Nanobody designs against a Protostomia UBC core domain-containing protein

The target is a UBC core domain-containing protein from Protostomia, possibly one domain of the full protein.

Target sequence: MSGIALGRLAEERKAWRKDHPFGFVARPTKNPDGTLNLLNWECAIPGKKGTPWEGGLYKLRMLFKEDYPSSPPKCKYIITKLFA

Starting nanobody, numbered sequentially along the chain: QVQLVESGGGLVRPGGSLRLSCAASGSTSGILVMGWYRQAPGKQRELVAVILDDGDTDYADSVKGRFTISRDNAKNAVYLQMNSLKPEDTAVYYCNALKFERGESDYWGQGTQVTVSS

Predicted starting complex, target first:
Amino acid sequence: MSGIALGRLAEERKAWRKDHPFGFVARPTKNPDGTLNLLNWECAIPGKKGTPWEGGLYKLRMLFKEDYPSSPPKCKYIITKLFA
Amino acid sequence: QVQLVESGGGLVRPGGSLRLSCAASGSTSGILVMGWYRQAPGKQRELVAVILDDGDTDYADSVKGRFTISRDNAKNAVYLQMNSLKPEDTAVYYCNALKFERGESDYWGQGTQVTVSS
Repeated sequence: MSGIALGRLAEERKAWRKDHPFGFVARPTKNPDGTLNLLNWECAIPGKKGTPWEGGLYKLRMLFKEDYPSSPPKCKYIITKLFA
Repeated sequence: QVQLVESGGGLVRPGGSLRLSCAASGSTSGILVMGWYRQAPGKQRELVAVILDDGDTDYADSVKGRFTISRDNAKNAVYLQMNSLKPEDTAVYYCNALKFERGESDYWGQGTQVTVSS
């Protein structure tokens, strides 16, 4: 079960590094031993054009379970305080 | 807090080259991505190039093959080598850094003017 998730996520990282929408940032975090943690990704997503958020990058963390892709990842947005 | 200082802008003829530098100081740990944006008069600021903390890079289509972003870890600096410059590259170029943390974590430099003109 965990081998299936890690295998799938390794392929998804390979595909992402080869081709992804410009301006989108995503990469796995590292374990304490320096190896990649494919179950925990740090991401930044550009603000939608035509909105007040255009020009900014918005942070989120994607948390995958060992039964991925059977369970979708949990997306945890990192709160950024908007201040005029 | 992170301070970013750009340099290397100037006036150049079409087909010329410039190298922009961005020095980062302050609390620089945890920076996920650094990059360059540009803003021409009367236009919205647009992303030009990024470099992630793992060394991966990405470029806007309009600059691919002409611009190269790089990092010098020892100097805590990011560079943009701009070759084959065109008049449409004329803009103020801004260095940007994003830390992956709560709160305000998006840092900008003051900008450096690049003018490509005959």

All structures and changes in binding described here come from computation, not from experiment.

The first design, D53E+Y59T, changes the nanobody's CDR2, where Asp53 forms a salt bridge with target Arg27 and Tyr59 only grazes target Phe22. Predicted affinity is lower than for the starting sequence. Glu53 keeps the bridge and Thr59 stays marginal, but binder Leu52 loses contact with Arg27. The longer acid may shift the loop, although either mutation could be responsible.

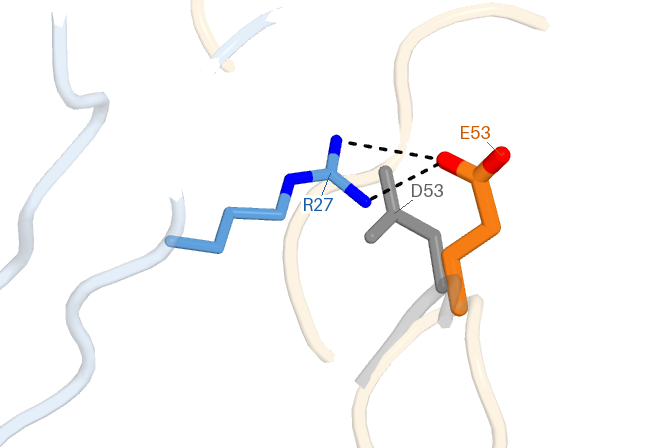
D53E beside target Arg27, with the old side chain gray, the new one orange and target residues blue. Dashes in these pictures mark polar contacts in a single prediction; the discussion ignores those that don't recur across predictions.

In L32I+F100R, CDR1 Leu32 starts against the target's strand residues Val25 and Arg27, and CDR3 Phe100 against target Glu42, Lys59, Leu60, Arg61 and Ile78. The pair brings a large predicted loss and cannot be placed reliably on the target. Arginine may be unwelcome beside Lys59 and Arg61, but this design cannot separate that from the altered shape at position 32.

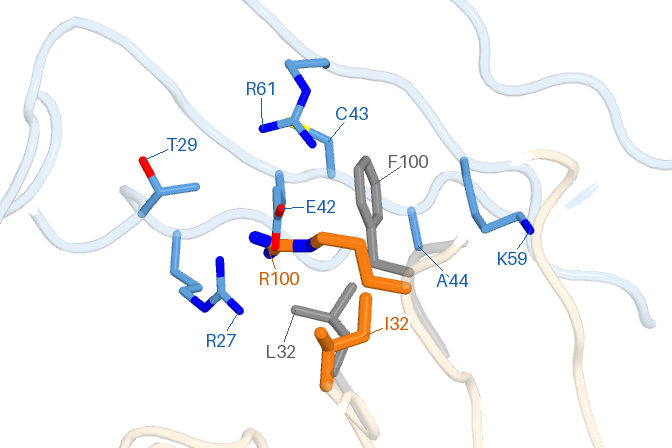
L32I+F100R laid onto the earlier design's pose, with target residues including Arg27, Glu42, Lys59 and Arg61.

L52M replaces the CDR2 leucine that rests on target Val25 and Arg27. It falls far behind the starting sequence in the prediction, with no trustworthy binding geometry. Methionine is also hydrophobic, so its longer, more flexible chain is a plausible cause.

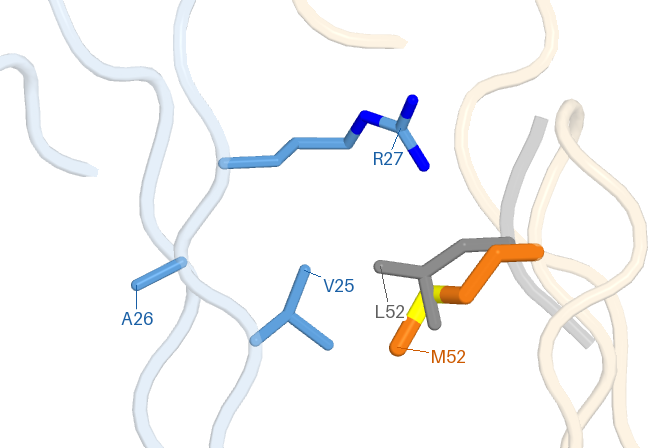
L52M near target Val25, Ala26 and Arg27.

L52I+Y59F changes the same leucine along with Tyr59, at the fringe of target Phe22. This design outperforms the start in silico and becomes the working design. Ile52 touches Val25 but not Arg27, and Phe59 remains peripheral. A stiffer, beta-branched residue may suit Val25, but the contacts do not explain the improvement, and neither mutation can be credited alone.

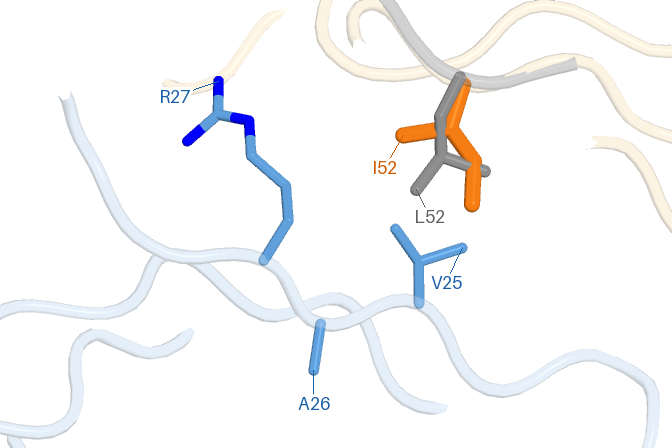
L52I near target Val25, Ala26 and Arg27.

D56T removes the CDR2 aspartate that pairs with Arg17 on a target helix. The mutation is expected to reduce affinity relative to the working design. Thr56 hydrogen-bonds to Arg17, and binder residues 52, 54 and 58 pick up contacts with target Arg27, Arg17 and His20, respectively. These apparently do not make up for the lost charge pair.

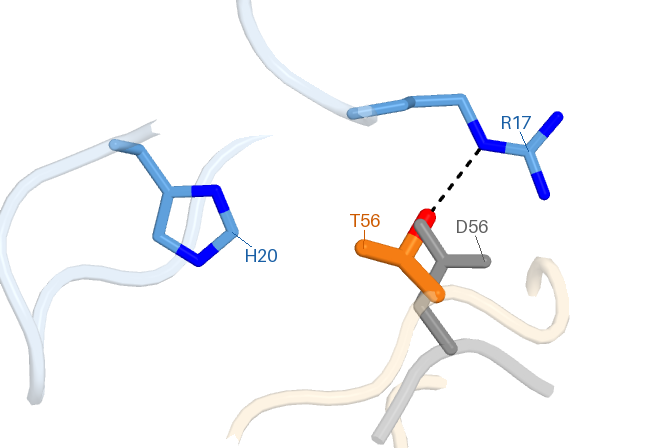
D56T with target Arg17 and His20.

D53Q puts a neutral amide in place of the acid that bridges to target Arg27. Predicted affinity is much lower. Gln53 still lies against Arg27 and hydrogen-bonds to it, but offers no opposing charge. The similarly sized glutamate kept the bridge and cost less in its earlier pairing, which suggests that charge matters here.

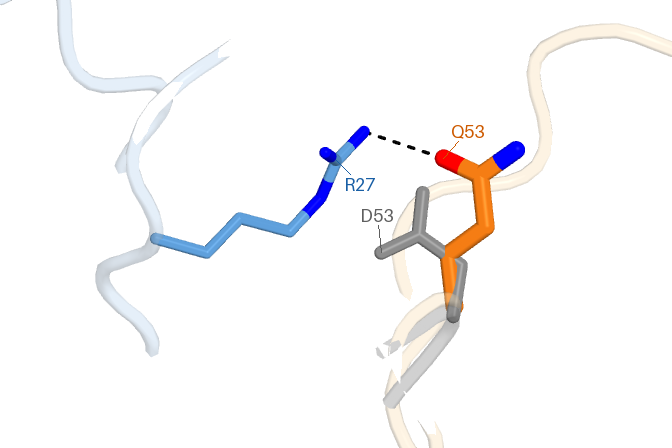
D53Q with target Arg27.

L32F+D58N alters Leu32, on target Val25 and Arg27, and CDR2 Asp58, which hydrogen-bonds to target His20 and leans on Phe22. The result is a predicted loss. Phe32 extends its reach to target Glu42 and Cys43, while Asn58 touches both loop residues and bonds to the His20 backbone. Binder Val33 and Leu98 lose target Val25 and Leu57, respectively, so the larger ring may displace its neighbors, though D58N could also contribute.

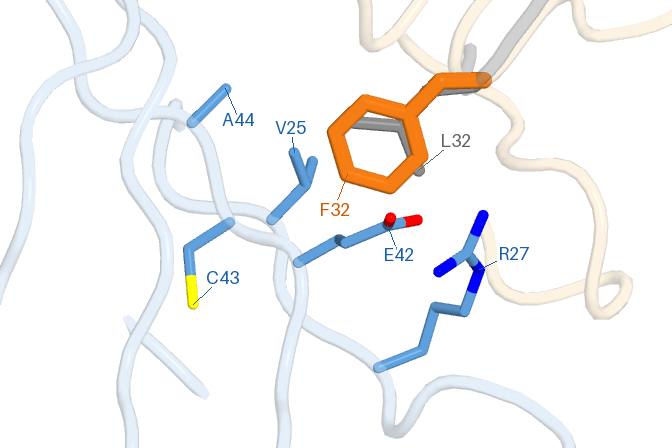
L32F among target Val25, Arg27, Glu42, Cys43 and Ala44.

L32I alone moves the branch point of the side chain that covers target Val25 and Arg27. It underperforms the working design by a wide margin in silico. Ile32 keeps only Arg27, and binder Ile52 also comes off Val25. Binder Phe100 slides from target Leu60 and Arg61 toward Cys43 and Ala44. Branching next to the backbone seems to spoil the fit well beyond position 32.

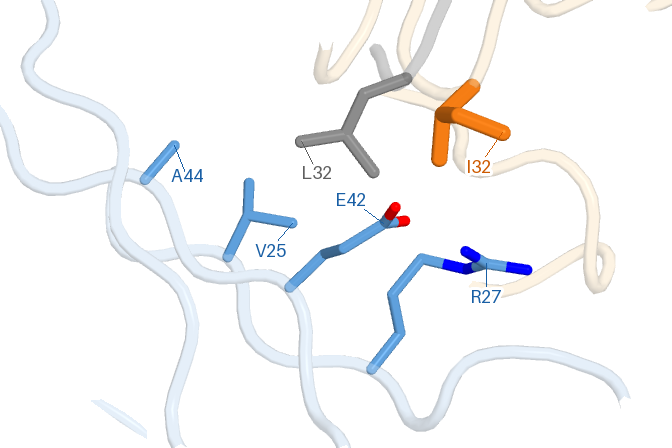
L32I with target Val25, Arg27, Glu42 and Ala44.

L32Q offers target Val25 and Arg27 a polar side chain in place of leucine. It is expected to reduce affinity sharply. Gln32 touches Arg27 but not Val25, and binder Phe100 makes the same shift as with Ile32. An amide is probably a poor partner for valine, and nonpolar contact there may help hold CDR3 in position.

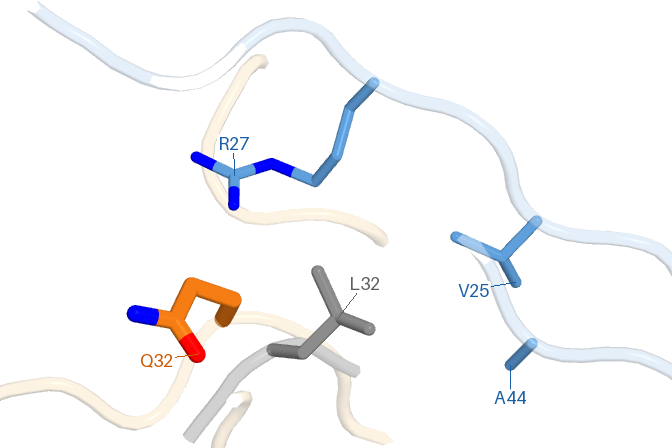
L32Q with target Val25, Arg27 and Ala44.

I52L+D56F restores leucine where Ile52 meets target Val25 and puts an aromatic ring where Asp56 pairs with target Arg17. Predicted affinity drops steeply, and the modelled complex is too uncertain to interpret. Leu52 was tolerated in the starting sequence, so removing the acid is the likelier cause, in line with D56T, though it is not isolated here.

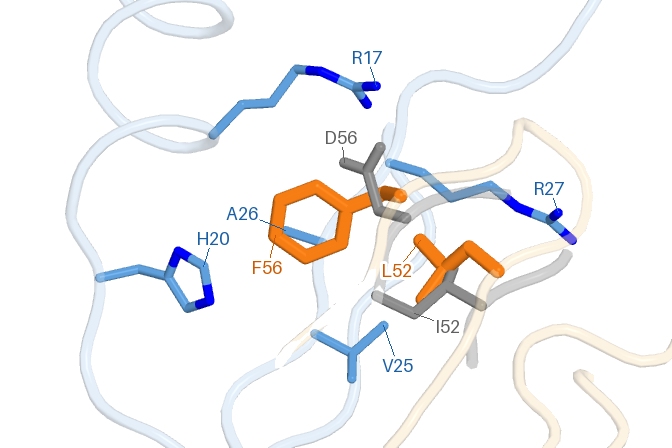
I52L+D56F with target residues including Arg17, His20, Val25 and Arg27.

D54E+F100W enlarges CDR2 Asp54, the salt-bridge partner of target helix residue Arg13, and Phe100, which occupies the patch around target Lys59, Leu60 and Ile78. The design comes out far behind in the prediction. Glu54 keeps its bridge, and Trp100 keeps the phenylalanine's contacts while adding a hydrogen bond to target Glu42. A backbone bond to Lys59 passes from binder Gly103 to Lys99. Extra bulk may strain the loops, but the contacts do not account for so large a drop.

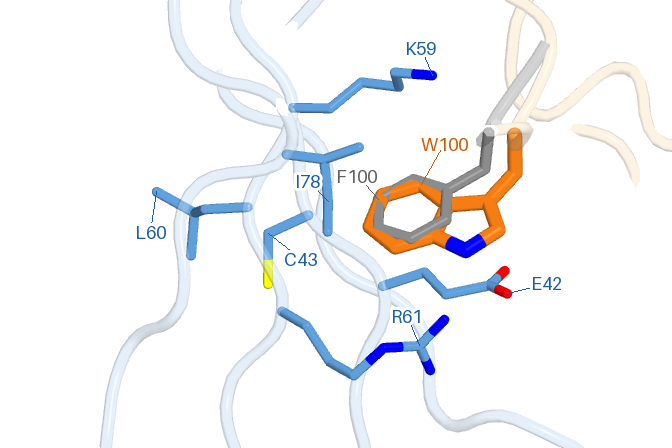
F100W with target residues including Glu42, Lys59, Arg61 and Ile78.

L32Y brings a phenol to the leucine's site on target Val25 and Arg27. A large predicted loss follows, without a dependable placement of the nanobody. The Phe32 design kept a defined interface, so the added hydroxyl may be hard to accommodate where a ring is already a tight fit.

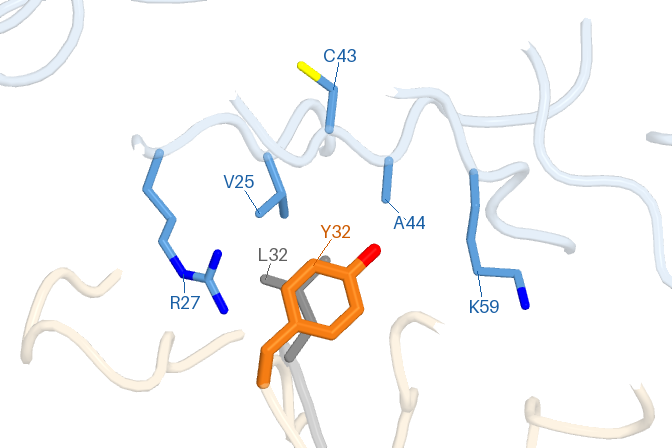
L32Y with target residues including Val25, Arg27 and Lys59.

F100R by itself replaces the ring lying against target Glu42, Lys59, Leu60, Arg61 and Ile78. Predicted affinity is far lower, and the binding mode is unresolved. Although Glu42 could in principle pair with arginine, the new charge would sit near Lys59 and Arg61, and nonpolar contact with Leu60 and Ile78 would probably suffer.

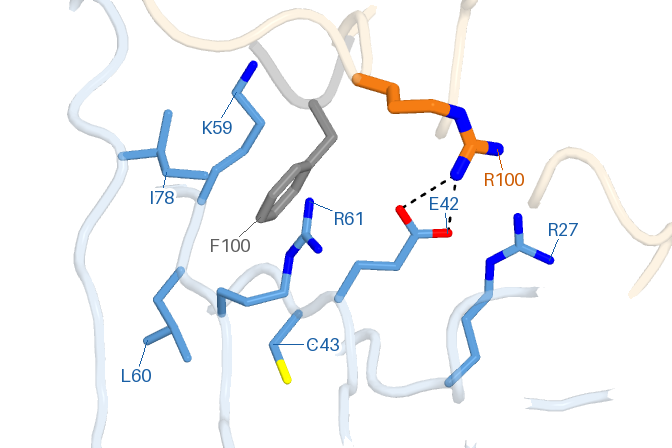
F100R with target residues including Glu42, Lys59, Leu60, Arg61 and Ile78.

D53Q+F100Q substitutes glutamine for both the partner of target Arg27 and the ring beside target Leu60 and Ile78. The design strongly underperforms in silico and yields no credible arrangement of the complex. D53Q alone already causes a large predicted loss, so the cost of Gln100 cannot be judged separately.

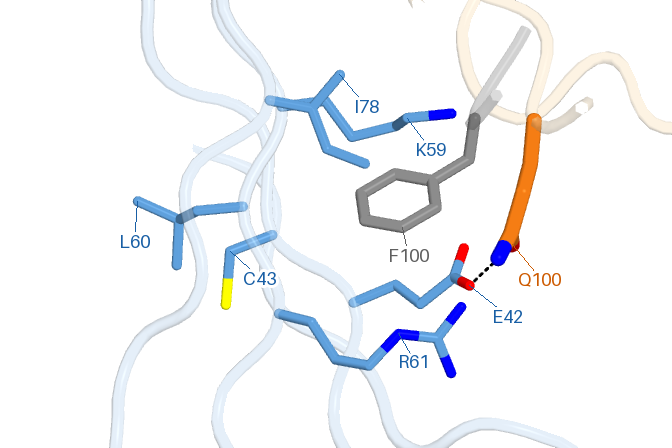
F100Q with target residues including Glu42, Lys59, Arg61 and Ile78.

L32F+R102P changes Leu32, on target Val25 and Arg27, and CDR3 Arg102, which in the working design only skims target Lys59, Ile78, Ile79 and Leu82. The combination is expected to reduce affinity. Pro102 settles against Ile78, while hydrogen bonds to Lys59 move from binder Gly103 and Ser105 to Lys99 and Glu104. Phe32 again reaches target Glu42 and Cys43, and binder Val33 again loses Val25. The repetition suggests crowding by the ring, though proline may also reshape CDR3.

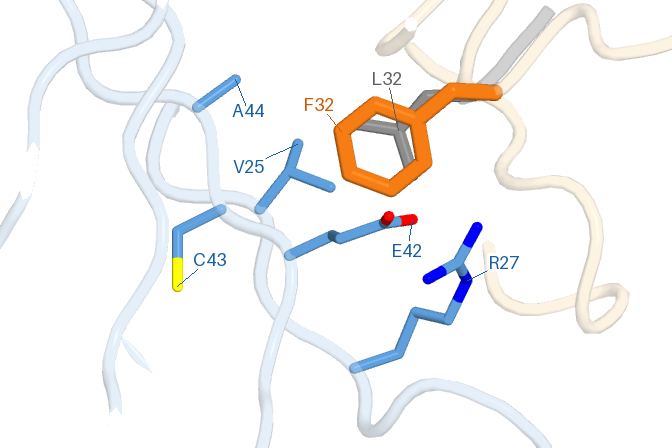
L32F with target residues including Val25, Arg27, Glu42 and Cys43.

L98N places a small amide where CDR3 Leu98 lies against the target's strand residues Leu57 and Lys59. It produces a predicted gain and joins L52I+Y59F in the working design. Asn98 keeps both contacts and adds a hydrogen bond to Lys59, although the backbone bonds from binder Glu101 and Gly103 to that lysine disappear. Asparagine probably suits the site because it can engage the lysine while still filling the space beside Leu57.

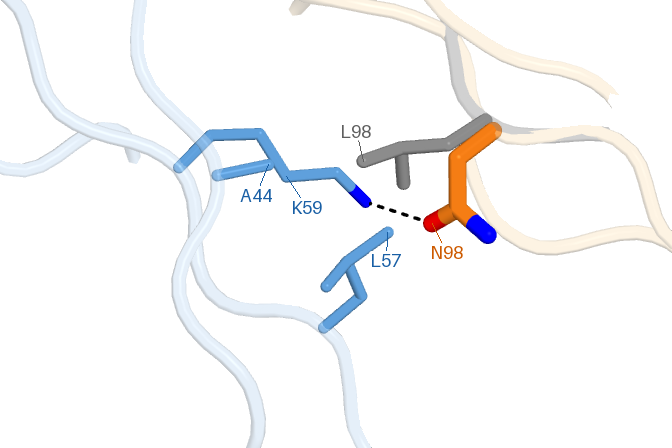
L98N with target Ala44, Leu57 and Lys59.

I52R+F100L introduces a long cation at Ile52's site on target Val25 and removes the aromatic ring from the patch around target Lys59 and Ile78. The design lands far behind the new working design in the prediction, with no reliable bound structure. Arg52 would bring positive charge near target Arg27, and Leu100 may cover too little surface. Either could explain the result.

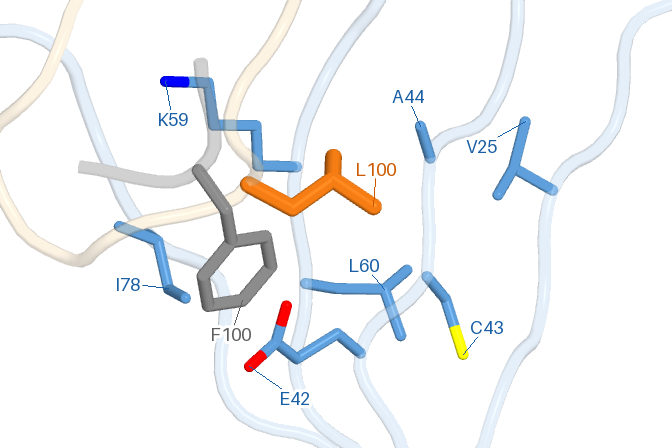
F100L with target residues including Glu42, Lys59, Leu60 and Ile78.

N98A+G103N trims Asn98, which touches target Leu57 and hydrogen-bonds to Lys59, and adds a side chain to Gly103, whose backbone pairs with that of target Ile79. Predicted affinity is lower. Ala98 hardly reaches its former partners, and Asn103 loses the backbone bond and only brushes target Lys81. Binder Asp106 gains a salt bridge to Lys59 and a bond to the Leu57 backbone, apparently too little to compensate. The loss could stem from either mutation.

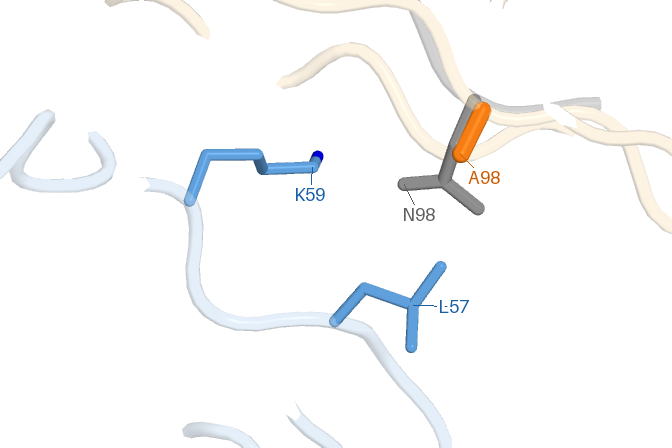
N98A with target Leu57 and Lys59.

The best design overall is L52I+Y59F+L98N, which has higher predicted affinity than the starting nanobody and an interface modelled with moderate confidence.

Final sequence: QVQLVESGGGLVRPGGSLRLSCAASGSTSGILVMGWYRQAPGKQRELVAVIIDDGDTDFADSVKGRFTISRDNAKNAVYLQMNSLKPEDTAVYYCNANKFERGESDYWGQGTQVTVSS

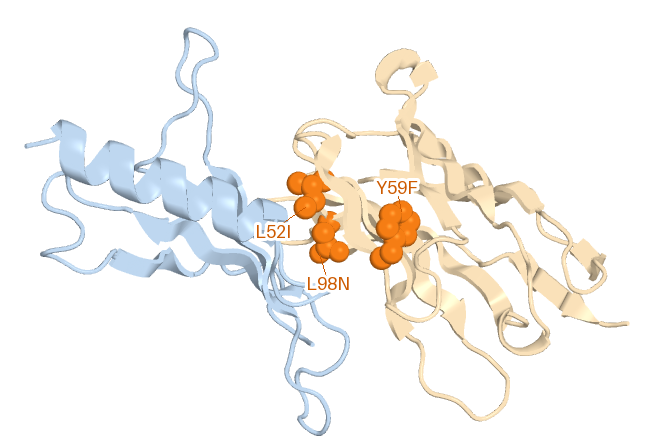
The final complex, with the target pale blue, the binder pale orange and the side chains that differ from the start as orange spheres.

Against this target, the predictions favor an acidic CDR2, with Asp53, Asp54 and Asp56 facing target Arg27, Arg13 and Arg17, respectively. The evidence for keeping the charge is clearest at 53 and 56, where neutral hydrogen-bonding replacements lower predicted affinity on their own. Binder Asp58 meets target His20 and joins framework Leu47 and Ala60 around Phe22, though none of these is tested alone.

Target Val25 appears to want closely fitted aliphatic residues, supplied by binder Leu32, Val33 and Ile52. Leucine is preferred at 32 over every beta-branched, polar or aromatic alternative tried. Isoleucine is favored at 52, with the caveat that its predicted gain is shared with Phe59, while methionine there is strongly disfavored.

In CDR3, the predictions favor Phe100 on the patch from target Glu42, Lys59, Leu60, Arg61 and Ile78, and the small polar Asn98 beside Leu57 and Lys59. Gly103 is worth retaining for its backbone bond to target Ile79. The changes to avoid are arginine at 100, neutralizing the acids at 53 and 56, and adding bulk around Val25, where extra contacts do not translate into higher predicted affinity.